Mutations in a minibinder designed against a DUF3052 domain-containing protein

The target is a DUF3052 domain-containing protein from Actinomycetota.

Target sequence: MPDEPDAPSENAAGEKPADNPLHKKLGMRPGASGLVIAPPADDDNPLLPLPESFSVLAGFEDLGSAEGPFDYIHVFARDRGELAELFSQLRDKLAPSGSLWISWIKMSADRRSGGIGGDINENIIRRIALTNAMVDVKIAALDRTWSALKVVRRKH

Starting binder sequence: QEEEEEEYYYYVLIMYDENGEQLTATEGFKSYEDAYEHGEENRELYKEFFGSDDITYKIERRRRQ

This is the structural model for those sequences.
């Protein structure tokens, strides 16, 4: 029986082939330079396991020191003022053809936590993106809690 | 559930200006109704940022690859 190969890599943990249907839908490719910002706790993070070339910031305070450019940035947004204030930094850290995904808590999930009329939703994210010369091109559900909007640089 | 339907088909909202030129296309809606609602909710926003006098749109179903 074939043993674990002579060079037992991180295949079981860190370099698992990207067979994840969600990663495919989002364009999270192994080897791409990726940044994930403010994700939920690991047990609730729909993006895990991340490609090894991706890094994580627990919040926005370290964004300024994150070295770009990134092919892929994914932000879990909870506050529209914070997102609006930092959006241009996110845009400027994208590679020329890079993709920015912004996630928000779905209305159905938010109804139980009492926040949907509050601070951030799809329409707010779309307006912030357009204000920063980016336009939405794709929407996706990540899980029962989070939806995501993909934005790219606007061509005019 | 809904994830399984999304895996087979999705809807694309394609928005046009008053001259019939395509302004943008957003893919990945789970249903016709979701795309329609987003088109209606955001018509004025798109008019503002694209400088268009009138917005029309189409909703197309596409098979996921």
């Amino acid at each position: 029986m074939p043993d674990e190969p002579d060079a037992p890599s991180e295949n079981a943990a860190g370099e698992k082939p990207a067979d994840n249907p969600l990663h495919k839908k989002l364009g999270m490719r192994p080897g791409a330079s990726g940044l994930v910002i403010a994700p939920p706790a690991d047990d609730d993070n729909p993006l895990l396991p991340l490609p090894e070339s991706f890094s994580v910031l627990a919040g926005f305070e370290d964004l300024g020191s994150a070295e770009g450019p990134f092919d892929y940035i994914h932000v879990f947004a909870r506050d529209r003022g914070e997102l609006a204030e930092l959006f241009s930094q996110l845009r400027d850290k994208l590679a020329p053809s890079g993709s920015l995904w912004i996630s928000w808590i779905k209305m159905s999930a938010d109804r139980r936590s009492g926040g949907i009329g509050g601070d951030i939703n799809e329409n707010i994210i779309r307006r912030i993106a357009l204000t920063n010369a980016m336009v939405d091109v794709k929407i996706a559900a990540l899980d029962r809690t989070w939806s995501a909007l993909k934005v790219v640089r606007r061509k005019h | 559930q809904e994830e399984e339907e999304e895996e087979y088909y999705y809807y694309v909202l394609i928005m046009y200006d008053e001259n019939g030129e395509q302004l943008t296309a957003t893919e990945g809606f789970k249903s016709y109704e979701d795309a329609y609602e987003h088109g209606e909710e955001n018509r004025e926003l798109y008019k503002e940022f694209f400088g268009s006098d009138d917005i029309t749109y189409k909703i197309e179903r596409r098979r996921r690859q």

No binding measurements are used here; every structure and every outcome is a computational prediction.

If E27D/R64E is introduced into the starting binder, which is the first reference, binding is predicted to weaken. In the binder's second strand, E27 forms backbone hydrogen bonds with target V137 and I139 and rests against K138. The shorter D27 keeps the strand pairing but loses the K138 contact, while loop position 64 makes no lasting contact in either form. Binder N42 and Y46 also lose contacts with target N123 and R126, respectively, so the cause may not be local.

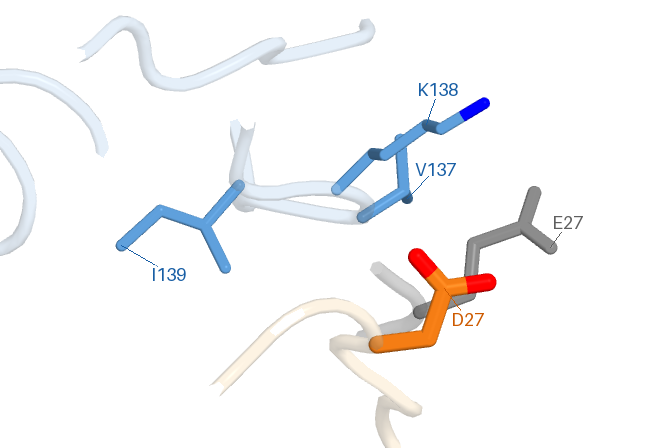
E27D beside target V137, K138 and I139, with the old side chain in gray, the new one in orange and target residues in blue. Dashes in these pictures mark polar contacts in a single prediction; the discussion ignores those that don't recur across predictions.

Engineered into the reference, G28W/F49K greatly loosens predicted binding, and no reliable complex emerges. G28, in the second strand, only grazes target I139, and F49, in the second helix, lies against target L130 and T131. Tryptophan may crowd the paired strands, and lysine puts a charge on a largely nonpolar patch, but either explanation is conjecture.

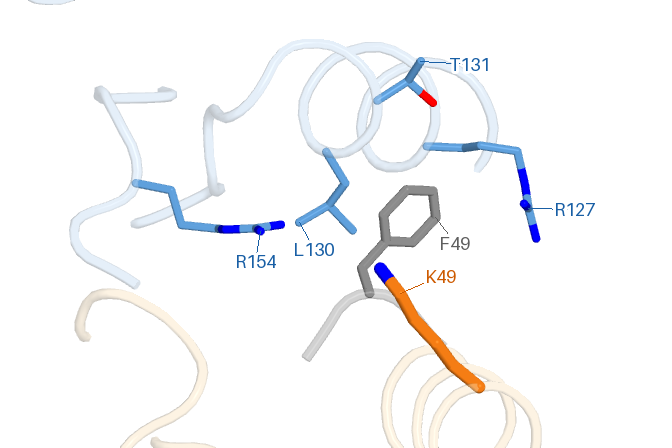
F49K, laid onto the earlier design's pose, with target R127, L130, T131 and R154.

Computed against the reference, H38N/F49Y is negative for binding. H38, in the second helix, hydrogen-bonds to target E122, whereas N38 bonds to R126 instead. Y49 retains target L130 but not T131, and binder N42 loses its bond to target N123. The new contact apparently does not repay these losses.

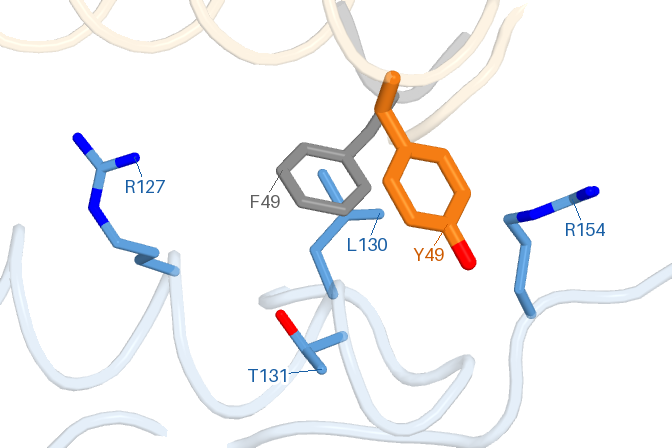
F49Y with target R127, L130, T131 and R154.

Modeling suggests that with E27D/L45P the binder loses affinity. Here D27 keeps both the strand pairing and the contact with target K138. L45, in the second helix, spans target R126, R127 and L130, while P45 reaches only R127. Neighboring contacts shift, with binder H38 trading target E122 for R126. Proline's small surface and tendency to distort helices make it the likelier cause.

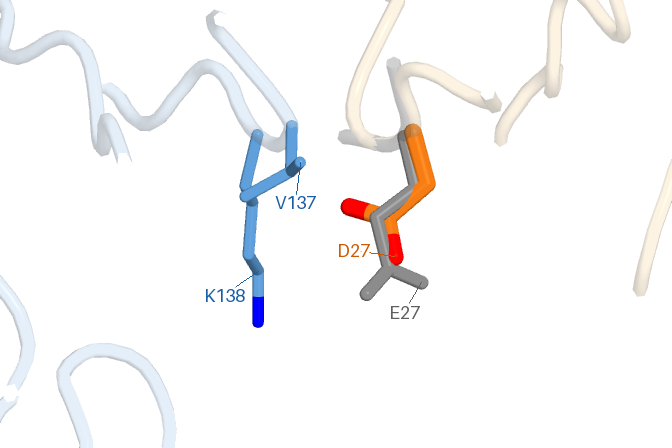
E27D with target V137 and K138.

The model indicates that G28P/L45M severely weakens the interface, leaving no dependable pose. Proline at binder position 28 removes a backbone NH and could bend the strand beside target I139. Methionine is a milder substitute for the leucine covering target R126, R127 and L130, although its effect cannot be separated.

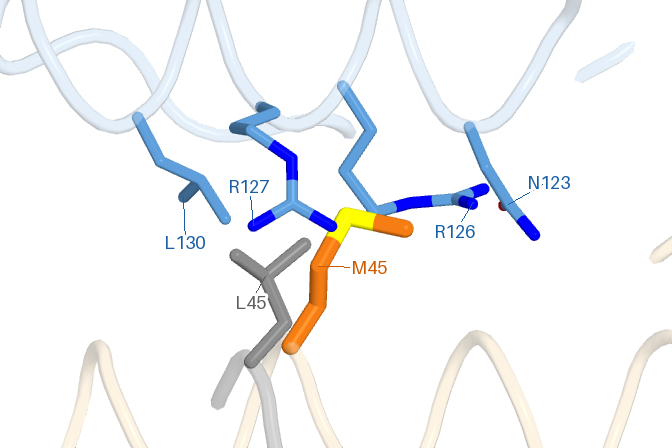
L45M with target N123, R126, R127 and L130.

If T24Q/E41F is introduced, predicted binding improves greatly, and this mutant becomes the reference. In the second strand, Q24 keeps threonine's contact with target V135 and its bond to the D136 backbone, and adds another hydrogen bond to D136. In the second helix, F41 replaces glutamate's hydrogen bond to target N123 with packing against that residue. Binder H38 and F49 gain contacts with target R126 and R127, respectively, though N42 and Y46 lose some. Glutamine's reach and the ring's broad surface may both contribute.

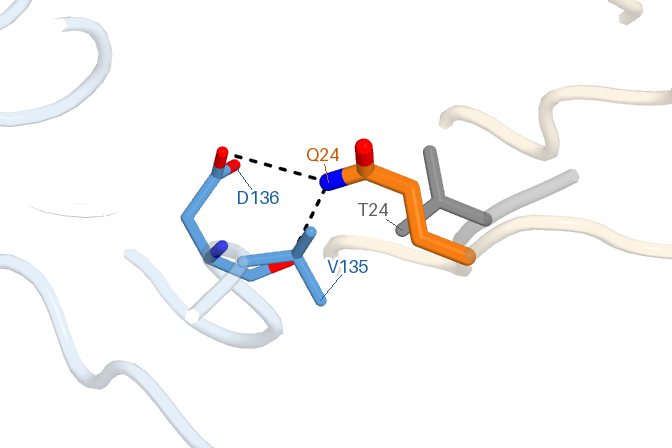
T24Q with target V135 and D136.

Built into the reference, F41D/F50Y sharply loosens modeled binding. D41 still touches target N123, but with a small charged group in place of a ring. F50, in the second helix, lies against target L130 and R154, whereas Y50 only brushes R154. Reduced nonpolar coverage at both sites is a plausible cause.

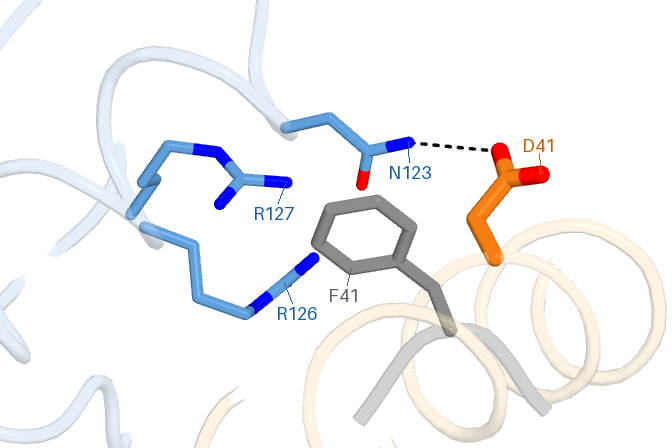
F41D with target N123, R126 and R127.

Compared with the reference, Q24S/F49I has a negative computed effect on binding. The short S24 loses the hydrogen bonds to target D136 and scarcely reaches V135. I49 retains only L130 of the target R127, L130 and T131 surface that phenylalanine covers. Both replacements appear too small, despite added packing by binder N42 and Y46.

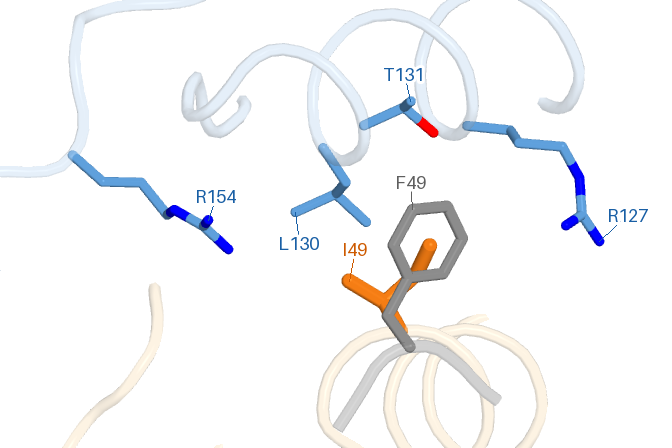
F49I with target R127, L130, T131 and R154.

Modeling suggests that A25L/F49Y costs the binder much of its affinity. Strand position 25 only skims target D136 and V137, as either alanine or leucine. Y49 stays against target R127 and L130 and exchanges packing on T131 for a hydrogen bond. These modest changes do not explain so large a loss.

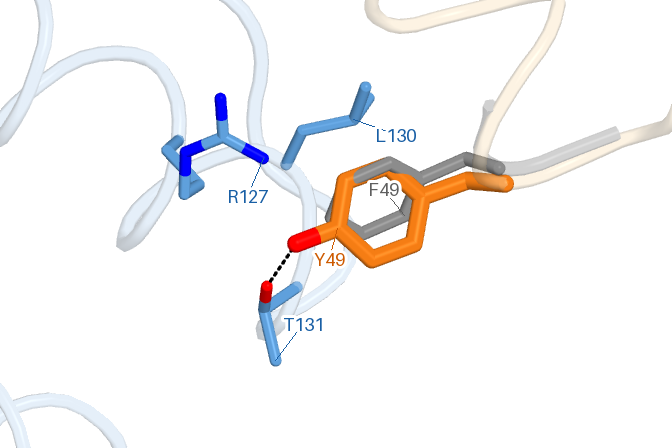
F49Y with target R127, L130 and T131.

According to the model, E21V/N42S strengthens the interface, and the mutant is carried forward as the reference. Loop position 21 has no persistent target contact before or after, and S42, in the second helix, bonds to target R126 just as N42 does. The contacts leave the gain unexplained, and neither mutation can be credited alone.

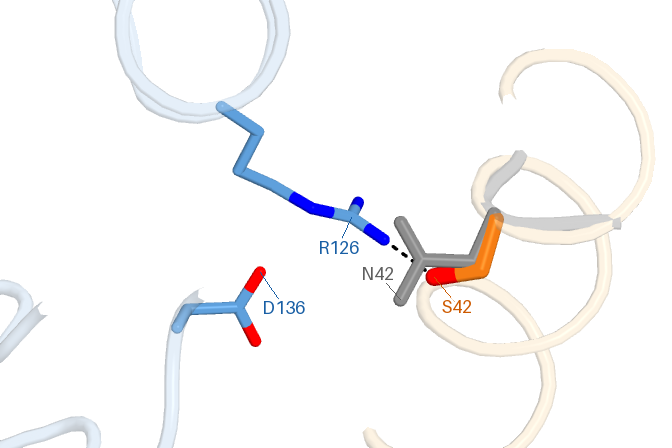
N42S with target R126 and D136.

If T26F/H38F is introduced, binding is expected to weaken greatly. In the reference, strand residue T26 hydrogen-bonds to target D136 and lies along V137 and K138, while H38 bonds to target E122, R126 and D136. The mutant adopts a different pose, with F26 on target L130 and V135 and F38 on R126, R127 and L130. Added bulk and the loss of histidine's polar network probably disfavor the original arrangement.

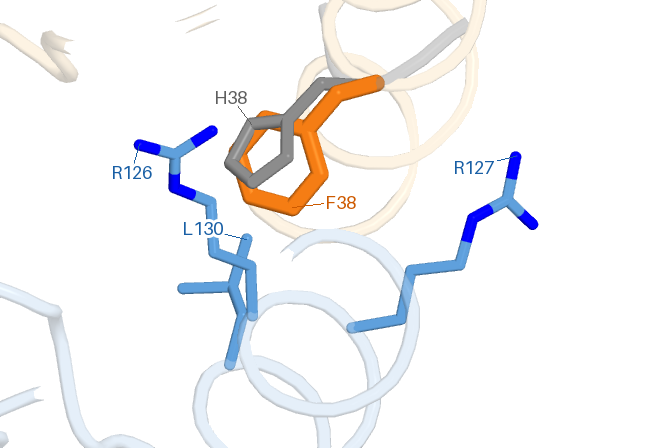
H38F with target R126, R127 and L130, the old binder laid onto the new pose.

Engineered into the reference, F41E/S42N, which restores two starting residues, markedly loosens predicted binding. F41 covers target N123 and R126, whereas E41 hardly meets N123. N42 touches R126 without serine's hydrogen bond, and binder H38 loses its bond to target E122. Since Q24 remains, glutamine there seems insufficient without these helix residues.

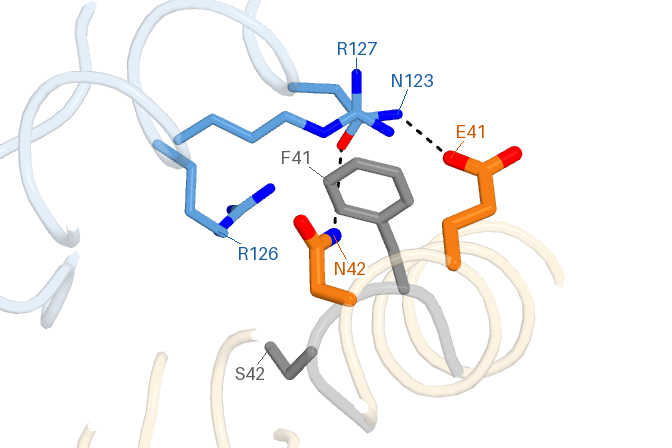
F41E/S42N with target N123, R126 and R127.

Computed against the reference, D34K/F50M is about neutral for binding and is not retained. Position 34, in the second helix, stays clear of the target. M50 gives up phenylalanine's contacts with target L130 and R154, while binder Y46 moves against L130. The ring at position 50 thus appears dispensable here.

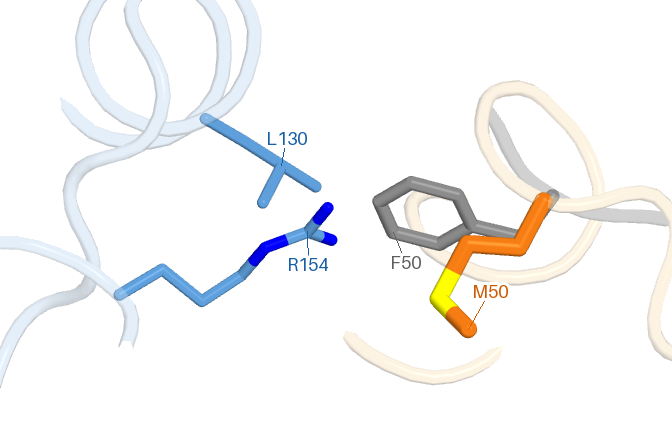
F50M with target L130 and R154.

Modeling suggests that with Y8L/T26V the binder roughly retains its affinity, and the reference stands. Position 8, in the first helix, makes no regular target contact. V26 loses threonine's hydrogen bonds to target D136 but still fits against D136, V137 and K138. Because the two side chains are similarly compact and branched, shape may matter more here than the hydroxyl.

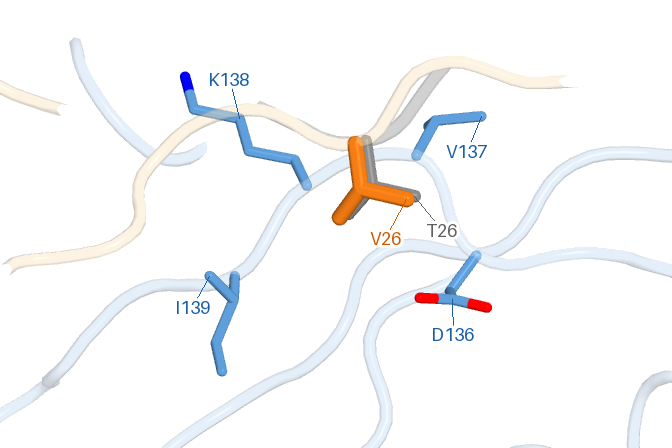
T26V with target D136, V137, K138 and I139.

The model indicates that E48L/F50K weakens the interface. E48, in the second helix, forms a salt bridge with target R127 that leucine cannot make. K50 disengages from target L130 and R154, and binder L45 also leaves L130. Since M50 loses the same contacts with little apparent cost, the missing salt bridge or lysine's charge near R154 is the likelier cause.

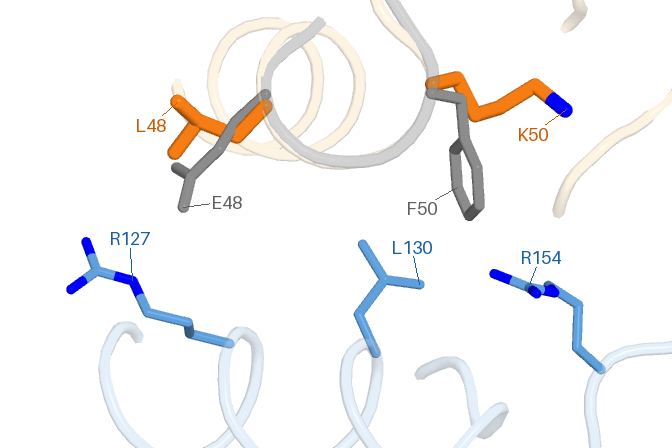
E48L/F50K with target R127, L130 and R154.

If F41K/E48K is introduced, predicted binding weakens sharply. K41 still lies against target N123 and R126, but brings positive charge to the arginine, and K48 replaces the salt bridge to target R127 with a like-charge pairing. Binder F49 also loses target L130 and T131. Repulsion from this arginine-bearing helix is a reasonable explanation.

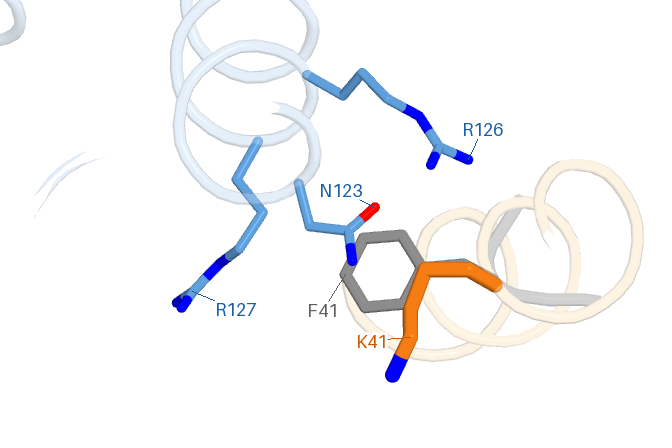
F41K with target N123, R126 and R127.

Built into the reference, E48R/F50Y loosens modeled binding. R48 forfeits the salt bridge to target R127 and finds no stable partner. Y50 keeps phenylalanine's packing and adds hydrogen bonds to target R154 and the L130 backbone, while binder F49 loses L130. The extra bonds do not appear to offset the charge reversal.

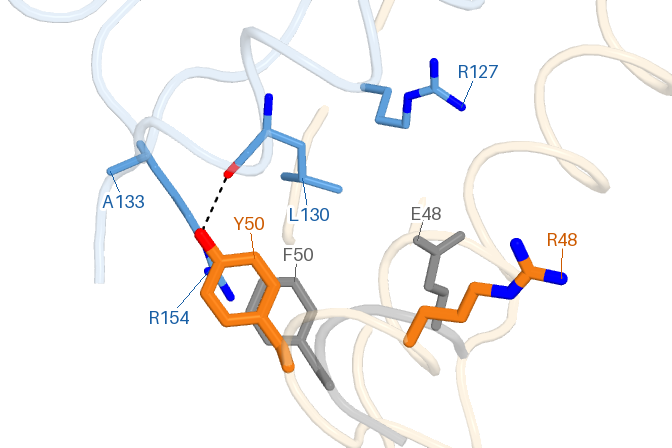
E48R/F50Y with target R127, L130, A133 and R154.

Relative to the reference, Q24T/F41E is computed to be negative for binding. T24 keeps target V135 but lacks glutamine's bond to the D136 backbone, and E41 makes only glancing contact with target N123, leaving R126. This reversion supports the value of the Q24/F41 pair without separating its members.

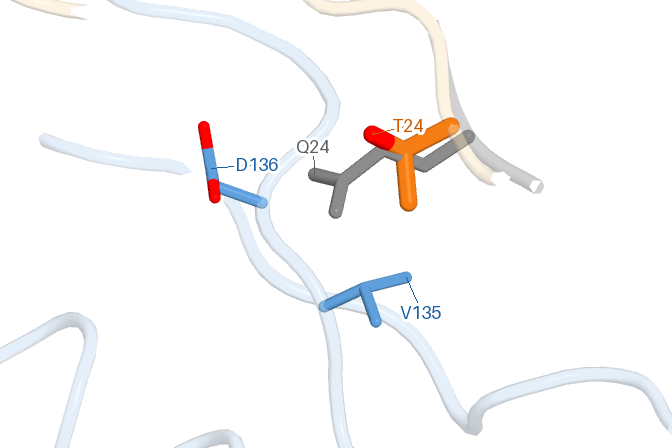
Q24T with target V135 and D136.

Modeling suggests that with Q24I/L45I the binder suffers a large loss of affinity. I24 touches target V135 and D136, but its side chain cannot hydrogen-bond. I45 contacts target N123 instead of R126, R127 and L130, and binder F41 loses R126. Isoleucine branches close to the backbone and may suit this helical site less well than leucine.

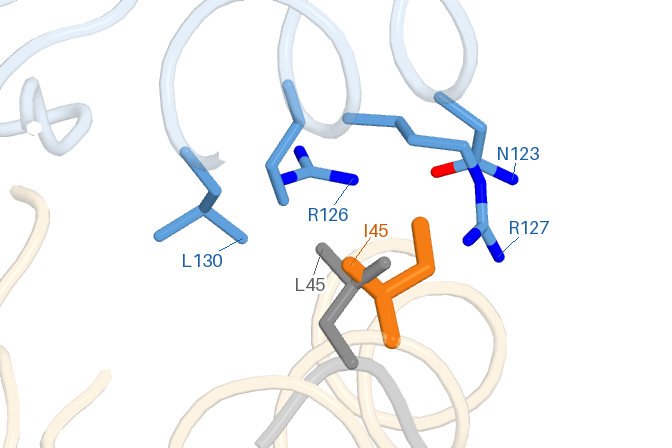
L45I with target N123, R126, R127 and L130.

The best design overall is the last reference, E21V/T24Q/E41F/N42S relative to the start. It is predicted to bind far better than the starting binder, and its interface is modeled with confidence.

Final binder sequence: QEEEEEEYYYYVLIMYDENGVQLQATEGFKSYEDAYEHGEFSRELYKEFFGSDDITYKIERRRRQ

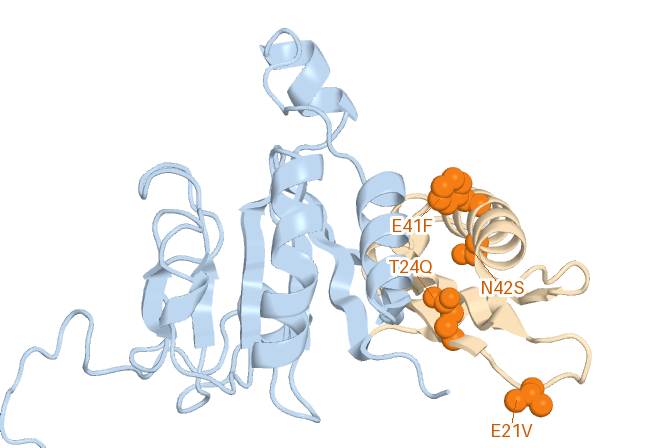
The whole final complex, with the target in pale blue, the binder in pale orange and the side chains that differ from the start as orange spheres.

The predictions favor a binder that pairs one strand with target V135 to I139 and lays a helix across target E122 to T131. On the binder strand, they favor a long polar glutamine at 24 to reach target D136 and a compact threonine or valine at 26. E27 supplies the backbone pairing, and F29 covers target I139. On the binder helix, the preferred set is hydrogen-bonding H38 and S42 near target R126, aromatic F41 over N123 and R126, nonpolar L45 and F49 over R127 and L130, and acidic E48 opposite R127. Position 50 tolerates methionine.

Because every mutant carries two mutations, these individual preferences remain inferences. The predictions argue against charge at binder position 41, loss of the acid at 48, substitutes for L45 or F49, tryptophan or proline at 28, and phenylalanines at 26 and 38 together. Overall, they favor nonpolar coverage of the target helix, with a negative charge placed beside its R127.